Mutating a minibinder against an HTH arsR-type protein

The target was an HTH arsR-type domain-containing protein from Hyphomicrobiales.

Target sequence: MTAHPPLPHPDTERISLSTVLATLGDETRLAIIGELSRCGGLGMTCGQFTDLASKTSITYHVSKLREAGVVNVTPEGTRRRVTLRRDDLDHRFPGFLDSIIASTADLHIDGFEDEPNEPAELSRRNP

Starting minibinder sequence: SKLSFEEQMEMILEEAPEISFSEFIELVLEIIEDVTNEEEEKEFVKAFPKVLKKFMEIKKKNN

Folding the sequences together gives this model.
């Protein structure tokens, strides 16, 4: 009895700084946001992120981004379209999201996380 | 005397450049727990991207 989804999105005024930061503190979620920032206002469907992680993992991460107010998830036929809430975040925290995206773009390409199947390469091998 | 957020993080990153991304975010979250008003929030929003960029540059260099 759990498949009755109102896809909850926090009102812009309820988006909290600490929740956004905690949500963006994940390398997969940063990669998703990077992809979304490059695709413009049309966004992407979850199937388009499969180079980053499995579809199940993408669904989980997208739900966390939605709950934090970073993305909108809207139905599109049998698919769900994910768009970046850039204007809402910019209203709440002017310039914040764009600065984070810019600060992480080069590092994401050069070796931030490019080994999706390596066991525990993400932060778990932290010295 | 109290250091600004930027000063605190710069000292931490210079002394412990090997911290993980998740440890970095946890430290930032601990520091901002005392941010309770819009003025402090705006100051943090302006400062955080500079600190994040420095952290990412250190990680790239050590990677």
């Amino acid at each position: 009895m759990t498949a009755h989804p109102p896809l909850p999105h926090p009102d812009t005024e309820r988006i909290s700084l600490s929740t956004v930061l905690a949500t963006l503190g994940d390398e997969t979620r940063l990669a998703i946001i990077g992809e979304l920032s490059r695709c413009g206002g049309l966004g992407m469907t979850c199937g388009q992120f499969t180079d980053l992680a499995s579809k199940t993992s993408i669904t989980y991460h997208v739900s966390k981004l939605r709950e934090a107010g970073v993305v909108n998830v809207t139905p599109e036929g049998t698919r769900r379209r994910v768009t970046l809430r850039r204007d809402d975040l910019d209203h709440r925290f002017p310039g914040f999201l764009d600065s984070i995206i810019a600060s992480t773009a080069d590092l994401h390409i050069d070796g931030f996380e490019d080994e999706p199947n390596e066991p525990a390469e993400l932060s778990r091998r932290n010295p | 005397s109290k250091l600004s957020f930027e000063e605190q993080m710069e000292m931490i990153l210079e002394e412990a450049p090997e911290i993980s991304f998740s440890e970095f975010i946890e430290l930032v979250l601990e520091i901002i727990e005392d941010v309770t008003n819009e003025e402090e929030e705006k100051e943090f929003v302006k400062a955080f991207p500079k600190v994040l960029k420095k952290f990412m540059e250190i990680k790239k260099k050590n990677n």

All structures and changes in binding described here were predicted by a computational model, and none was measured.

The first candidate combined F21V, I25S and K53H. In short, it likely bound worse. In the starting binder, Phe21 on helix 2 lay against the target's Gly25, Asp26 and Leu30, and Ile25 also covered Gly25, while Lys53 on helix 3 only grazed target Ser103. The mutant could not be placed reliably, so its contacts were unknown. Shrinking two neighbouring hydrophobic side chains may have removed useful packing, but no single mutation could be blamed.

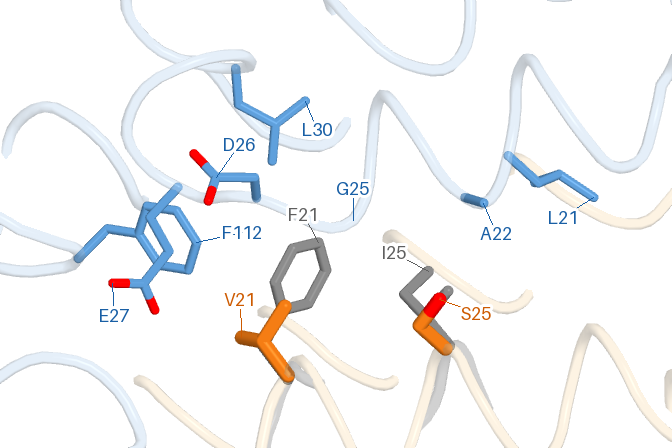
F21V and I25S overlaid on the earlier pose, with old side chains gray, new ones orange, and target residues including Gly25, Asp26 and Leu30 blue. Each close-up shows one of several predicted models, with close polar atoms joined by dashes; the text counts only contacts that most of the models share.

The binder bearing E33K was predicted to engage the target about as tightly as the parent sequence, meaning the best design so far. Neither glutamate nor lysine at this helix 2 position made a lasting target contact, which probably explained why reversing the charge mattered so little. Glu33 stayed.

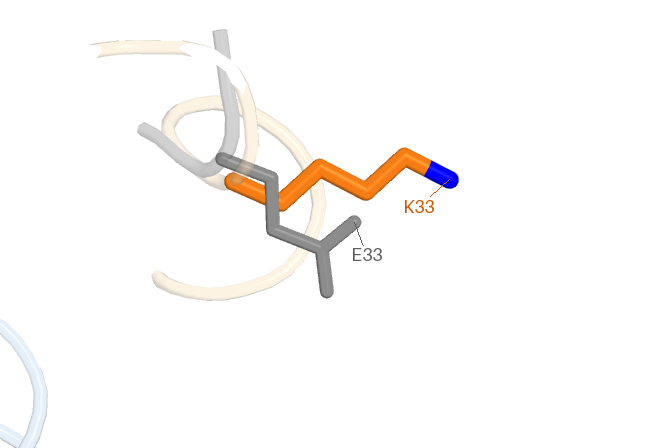
E33K, with no target residue near enough to draw.

With L52N in place, the binder plausibly bound about the same in the model. Leu52 on helix 3 had rested against the target's Ile100, Ser103 and Thr104. Asparagine instead formed hydrogen bonds to target Ser99 and Ser103, including the Ser99 backbone. The binder also shifted, gaining some contacts and losing others, so polar bonds and repositioning may have offset the lost hydrophobic packing. The mutation was not kept.

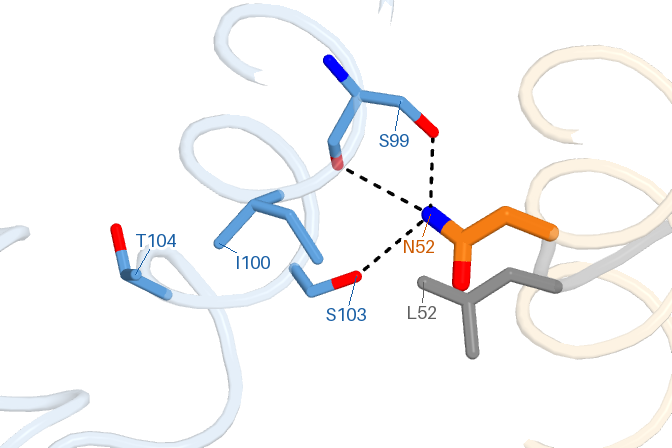
L52N beside target Ser99, Ile100, Ser103 and Thr104.

Once F21R was introduced, the binder was expected to hold the target more loosely. Arginine still touched target Gly25 and formed a salt bridge with Glu27, but gave up the ring's contacts with Asp26 and Leu30. Packing against target Leu21, Phe96 and Thr104 also diminished elsewhere. A charge pair was apparently a poor exchange for an aromatic ring here, and the parent sequence stood.

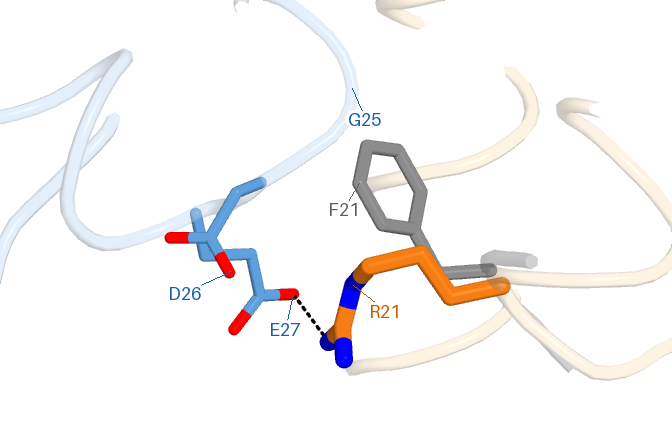
F21R near target Gly25, Asp26 and Glu27, with the old binder overlaid on the new pose.

For F21W, the prediction was much better binding. Tryptophan retained contact with the target's Gly25 and Leu30, traded Asp26 for Glu27, and reached Ile100 and Thr104. It also formed a hydrogen bond to the backbone of target Leu24. Its indole ring offered a broader surface than phenylalanine along with an NH donor, and both probably helped it bridge this part of the target. This candidate became the parent sequence.

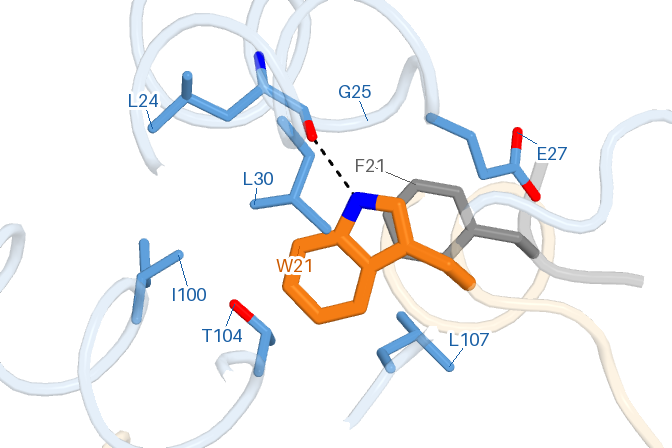
F21W among target Leu24, Gly25, Glu27, Leu30, Ile100 and Thr104.

The candidate bearing I32L, M56I and N63Q was computed to engage the target more tightly than the parent sequence. On binder helix 2, Ile32 had only brushed target Leu21 in the parent, whereas Leu32 sat against target Leu17 and Ser18. On helix 3, Ile56 kept methionine's contacts with target Ser103 and Leu107 and exchanged Thr104 for Asp106. Binder residue 63 had no stable contact in either form. A better fit at 32 or 56 seemed the likelier cause, although neither was tested alone and binder Glu41 lost its salt bridge to target Arg92. All three mutations were carried forward.

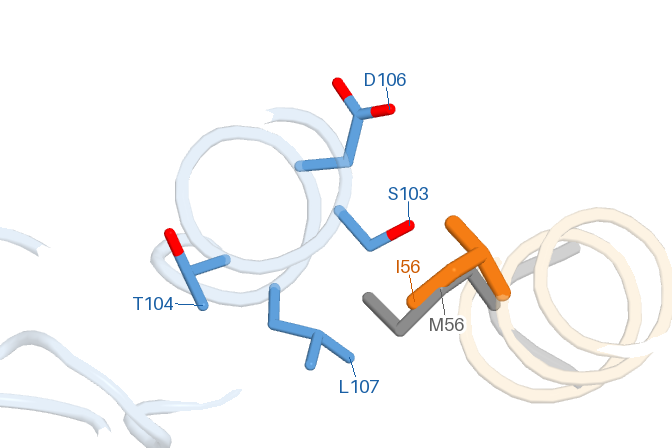
M56I beside target Ser103, Thr104, Asp106 and Leu107.

With the reversion W21F in place, modelled binding was far worse. Phenylalanine still lay on the target's Gly25 and Leu30, but it no longer reached Ile100 and could not donate a hydrogen bond to the Leu24 backbone. This supported the inference that the indole's reach and NH group mattered. The binder kept Trp21.

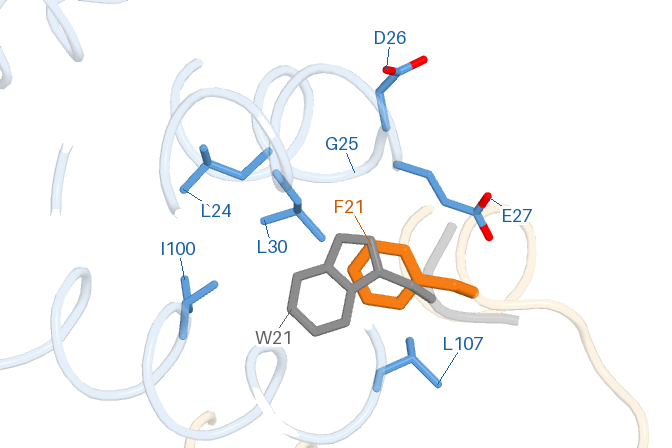
W21F near target Leu24, Gly25, Leu30 and Ile100.

After L29N was introduced, the binder was predicted to bind much as before. Leu29 on helix 2 had touched the target's Ser18, Leu21 and Ala22. Asparagine held on to the first two and added a hydrogen bond to the Ser18 backbone. As at binder position 52, a polar bond may have compensated for reduced hydrophobic contact. Leu29 was retained.

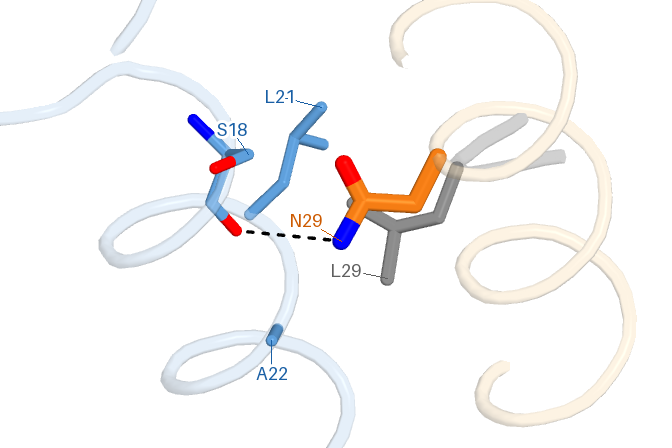
L29N against target Ser18, Leu21 and Ala22.

The computed verdict on V45W was much worse binding. Both side chains at this helix 3 position contacted the target's Leu17, Phe93 and Pro94. Elsewhere, binder Val28 left target Leu21, while binder Phe44 and Phe55 gained contacts. These changes did not readily explain so large a loss, though the bulky indole may have crowded the site. The candidate was dropped.

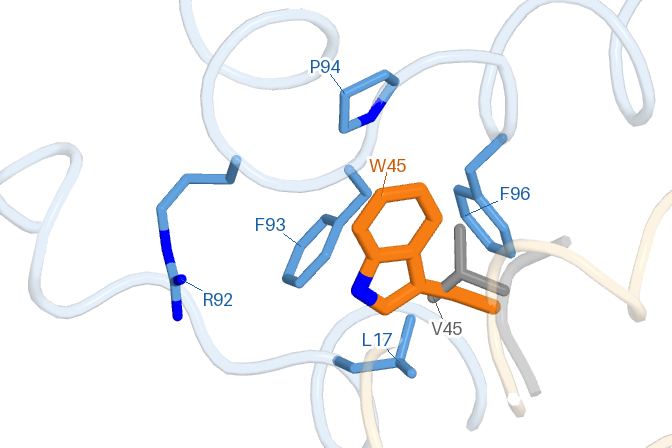
V45W near target Leu17, Phe93 and Pro94.

The binder bearing V45A was expected to hold the target about as tightly as the parent sequence. Alanine kept the target's Leu17 and Phe93 but lost Pro94. Meanwhile, binder Glu38 and Glu41 formed salt bridges with target Arg92, and Glu41 bonded to the backbone of target Leu17. Taken with the tryptophan result, this suggested that position 45 tolerated shrinking far better than a large increase in size. Val45 remained.

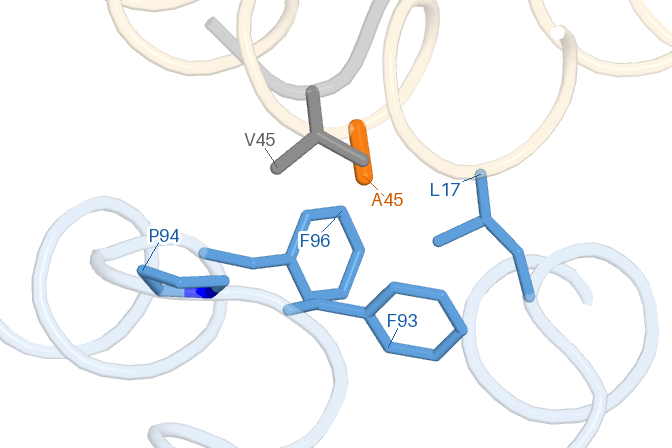
V45A beside target Leu17, Phe93, Pro94 and Phe96.

With K60R in place, predicted binding was essentially unchanged. Near the end of binder helix 3, lysine and arginine each lay against target Asp106 and formed a salt bridge with it. Either positive side chain seemed adequate, and an added contact between binder Phe55 and target Leu107 brought no evident benefit. Lys60 stayed.

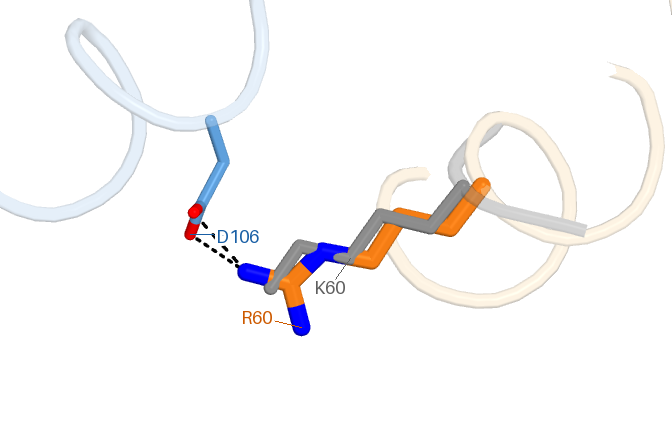
K60R next to target Asp106.

Once P49I was introduced, the modelled binder held the target more tightly. Pro49 on helix 3 had touched target Ser99, and isoleucine covered Gly95 as well. Binder Glu41 regained its salt bridge to target Arg92, and binder Phe44 and Phe55 met target Leu21 and Leu107, respectively, although binder Val28 and Val45 lost contacts. Proline lacks the backbone NH used in helical hydrogen bonding, so a more regular helix may have contributed alongside the added packing. This candidate became the parent sequence.

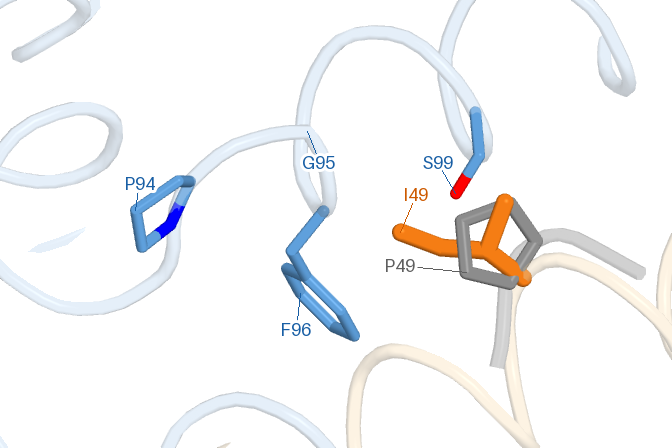
P49I near target Pro94, Gly95, Phe96 and Ser99.

W21F was then tried in this new background, and the short answer was likely worse binding. Phenylalanine preserved contacts with the target's Gly25, Leu30 and Leu107, but again lost Ile100 and the hydrogen bond to Leu24. The same losses in two backgrounds strengthened the case for these interactions, and the binder's Trp21 was retained.

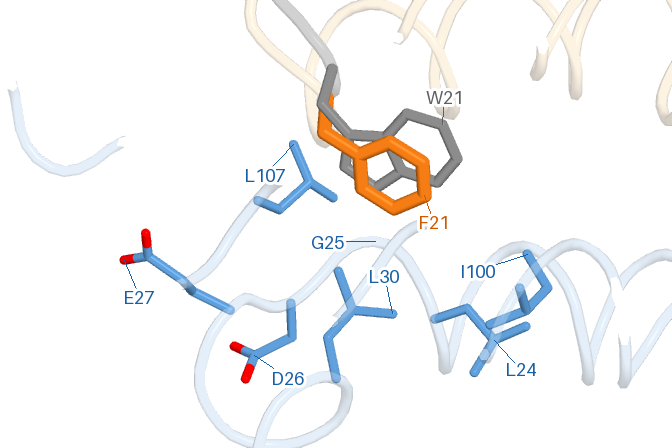
W21F among target Leu24, Gly25, Leu30, Ile100 and Leu107.

The candidate carrying M11Q was predicted to engage the target about as well as the parent sequence. This position lay on binder helix 1, where neither side chain touched the target consistently, so the added polarity presumably had little bearing on the interface. The mutation was set aside.

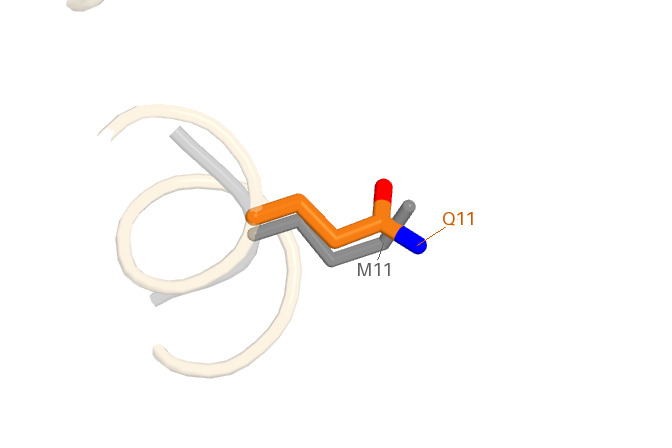
M11Q, with no target residue within drawing range.

With W21V, V28M and F44Y together, the binder was computed to bind worse. Val21 touched the target's Leu30 and Ser103 but lacked tryptophan's bond to Leu24 and its packing with Gly25, Ile100 and Leu107. On binder helix 2, Met28 lost valine's marginal contact with target Leu21, while Tyr44 on helix 3 kept phenylalanine's partners, target Leu17 and Leu21. Binder Phe55 and Ile56 also let go of target Leu107. The earlier reversions made tryptophan's removal the leading suspect, though the three effects could not be separated. None was kept.

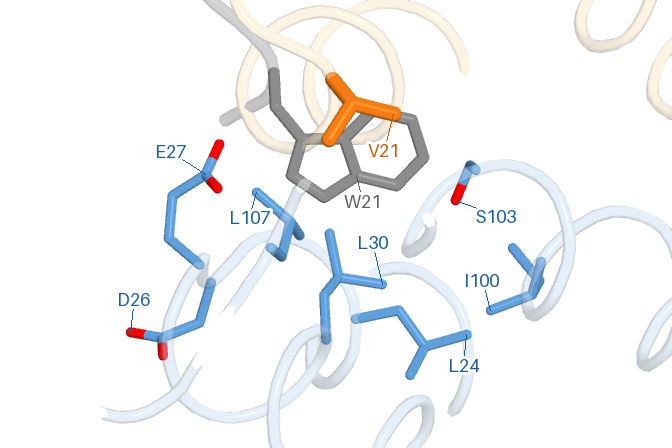
W21V near target Leu24, Leu30, Ile100, Ser103 and Leu107.

Once F48Y, L52F and I56F were introduced along helix 3, the binder was predicted to bind far more loosely. Tyr48 kept the target's Leu21 and Phe96 but lost Ile100. Phe52 had the same target partners as leucine, namely Ser99, Ile100 and Ser103, and Phe56 kept target Ser103 and Leu107 but lost Asp106. The binder's unchanged Trp21 also lost target Ile100 and Leu107. Three enlarged side chains on one helical face may have disrupted the fit of their neighbours, but their individual roles were unresolved. The parent sequence stood.

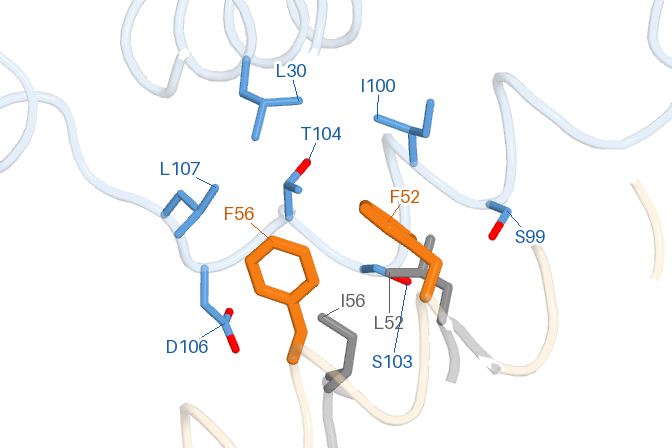
L52F and I56F facing target Ser99, Ile100, Ser103, Asp106 and Leu107.

For S20T, the prediction was no real change. Although this binder loop residue sat next to Trp21, neither serine nor threonine made a persistent target contact, so the extra methyl group apparently had nothing to act on. Ser20 stayed.

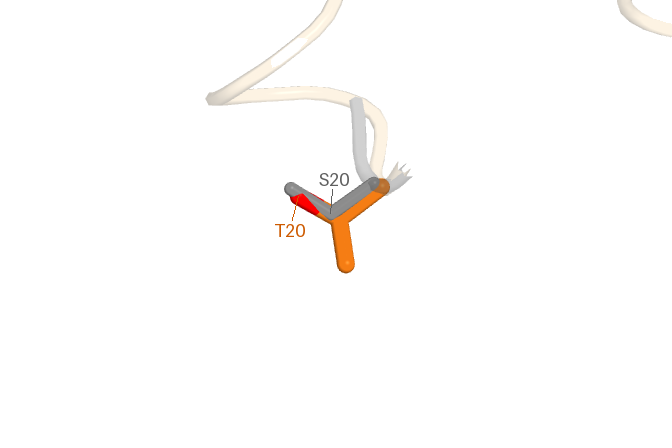
S20T, with no target residue close enough to appear.

The binder bearing Q63H was expected to engage the target about as tightly as the parent sequence. Glutamine at the binder's C terminus had no stable target partner, and histidine merely grazed target Asp114, probably too lightly to matter. The mutation was not adopted.

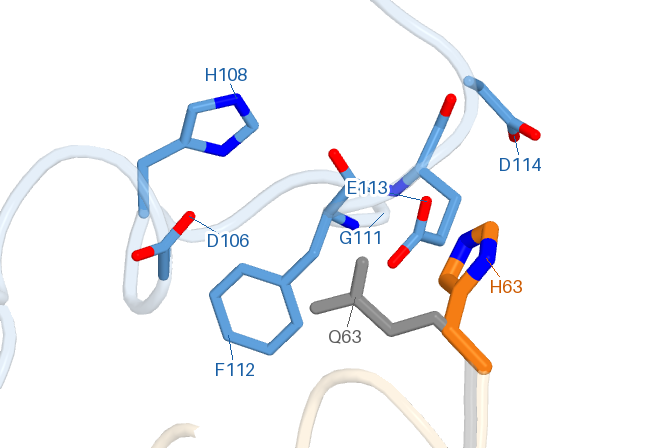
Q63H with target residues including His108, Phe112 and Asp114.

The best design overall was the candidate produced by P49I, which also carried F21W, I32L, M56I and N63Q. Its interface was modelled with confidence, and its predicted binding was far better than that of the starting design.

Final minibinder sequence: SKLSFEEQMEMILEEAPEISWSEFIELVLEILEDVTNEEEEKEFVKAFIKVLKKFIEIKKKNQ

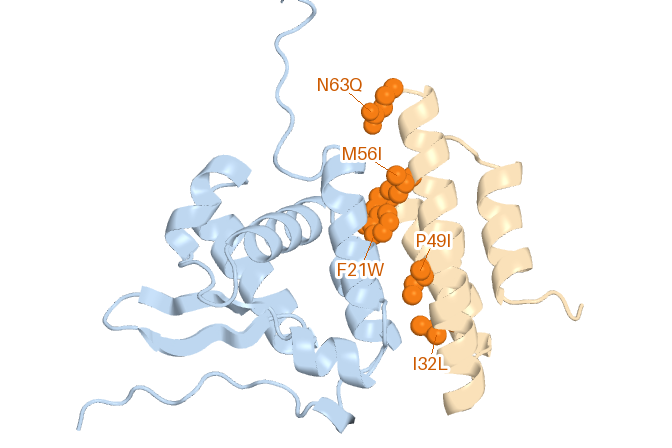
The whole final complex, with the target pale blue, the binder pale orange, and side chains that differ from the start shown as orange spheres.

The predictions favored a largely hydrophobic face built from binder helices 2 and 3. The clearest preference was tryptophan at position 21, spanning the target's Gly25, Leu30, Ile100 and Leu107 while bonding to the Leu24 backbone. Isoleucine was preferred to proline at binder position 49, opposite target Gly95 and Ser99. The binder's Leu32 and Ile56 were favored as part of a group of mutations, facing target Leu17 and Leu107, respectively.

Around these, the binder's Ile25, Leu29, Phe44 and Val45 covered the target stretch from Leu17 to Gly25, and its Phe48 linked target Leu21 with Phe96 and Ile100. Binder Leu52, Phe55 and Lys59 followed the target helix from Ser99 to Leu107. Complementary charges sat at the edges, with binder Glu41 near target Arg92 and binder Lys60 near target Asp106.

The model tolerated hydrogen-bonding asparagine at binder position 29 or 52 and alanine at 45, and single mutations away from the interface offered no predicted gain. It disfavored phenylalanine or arginine at 21, tryptophan at 45, and larger aromatic side chains placed together at 48, 52 and 56.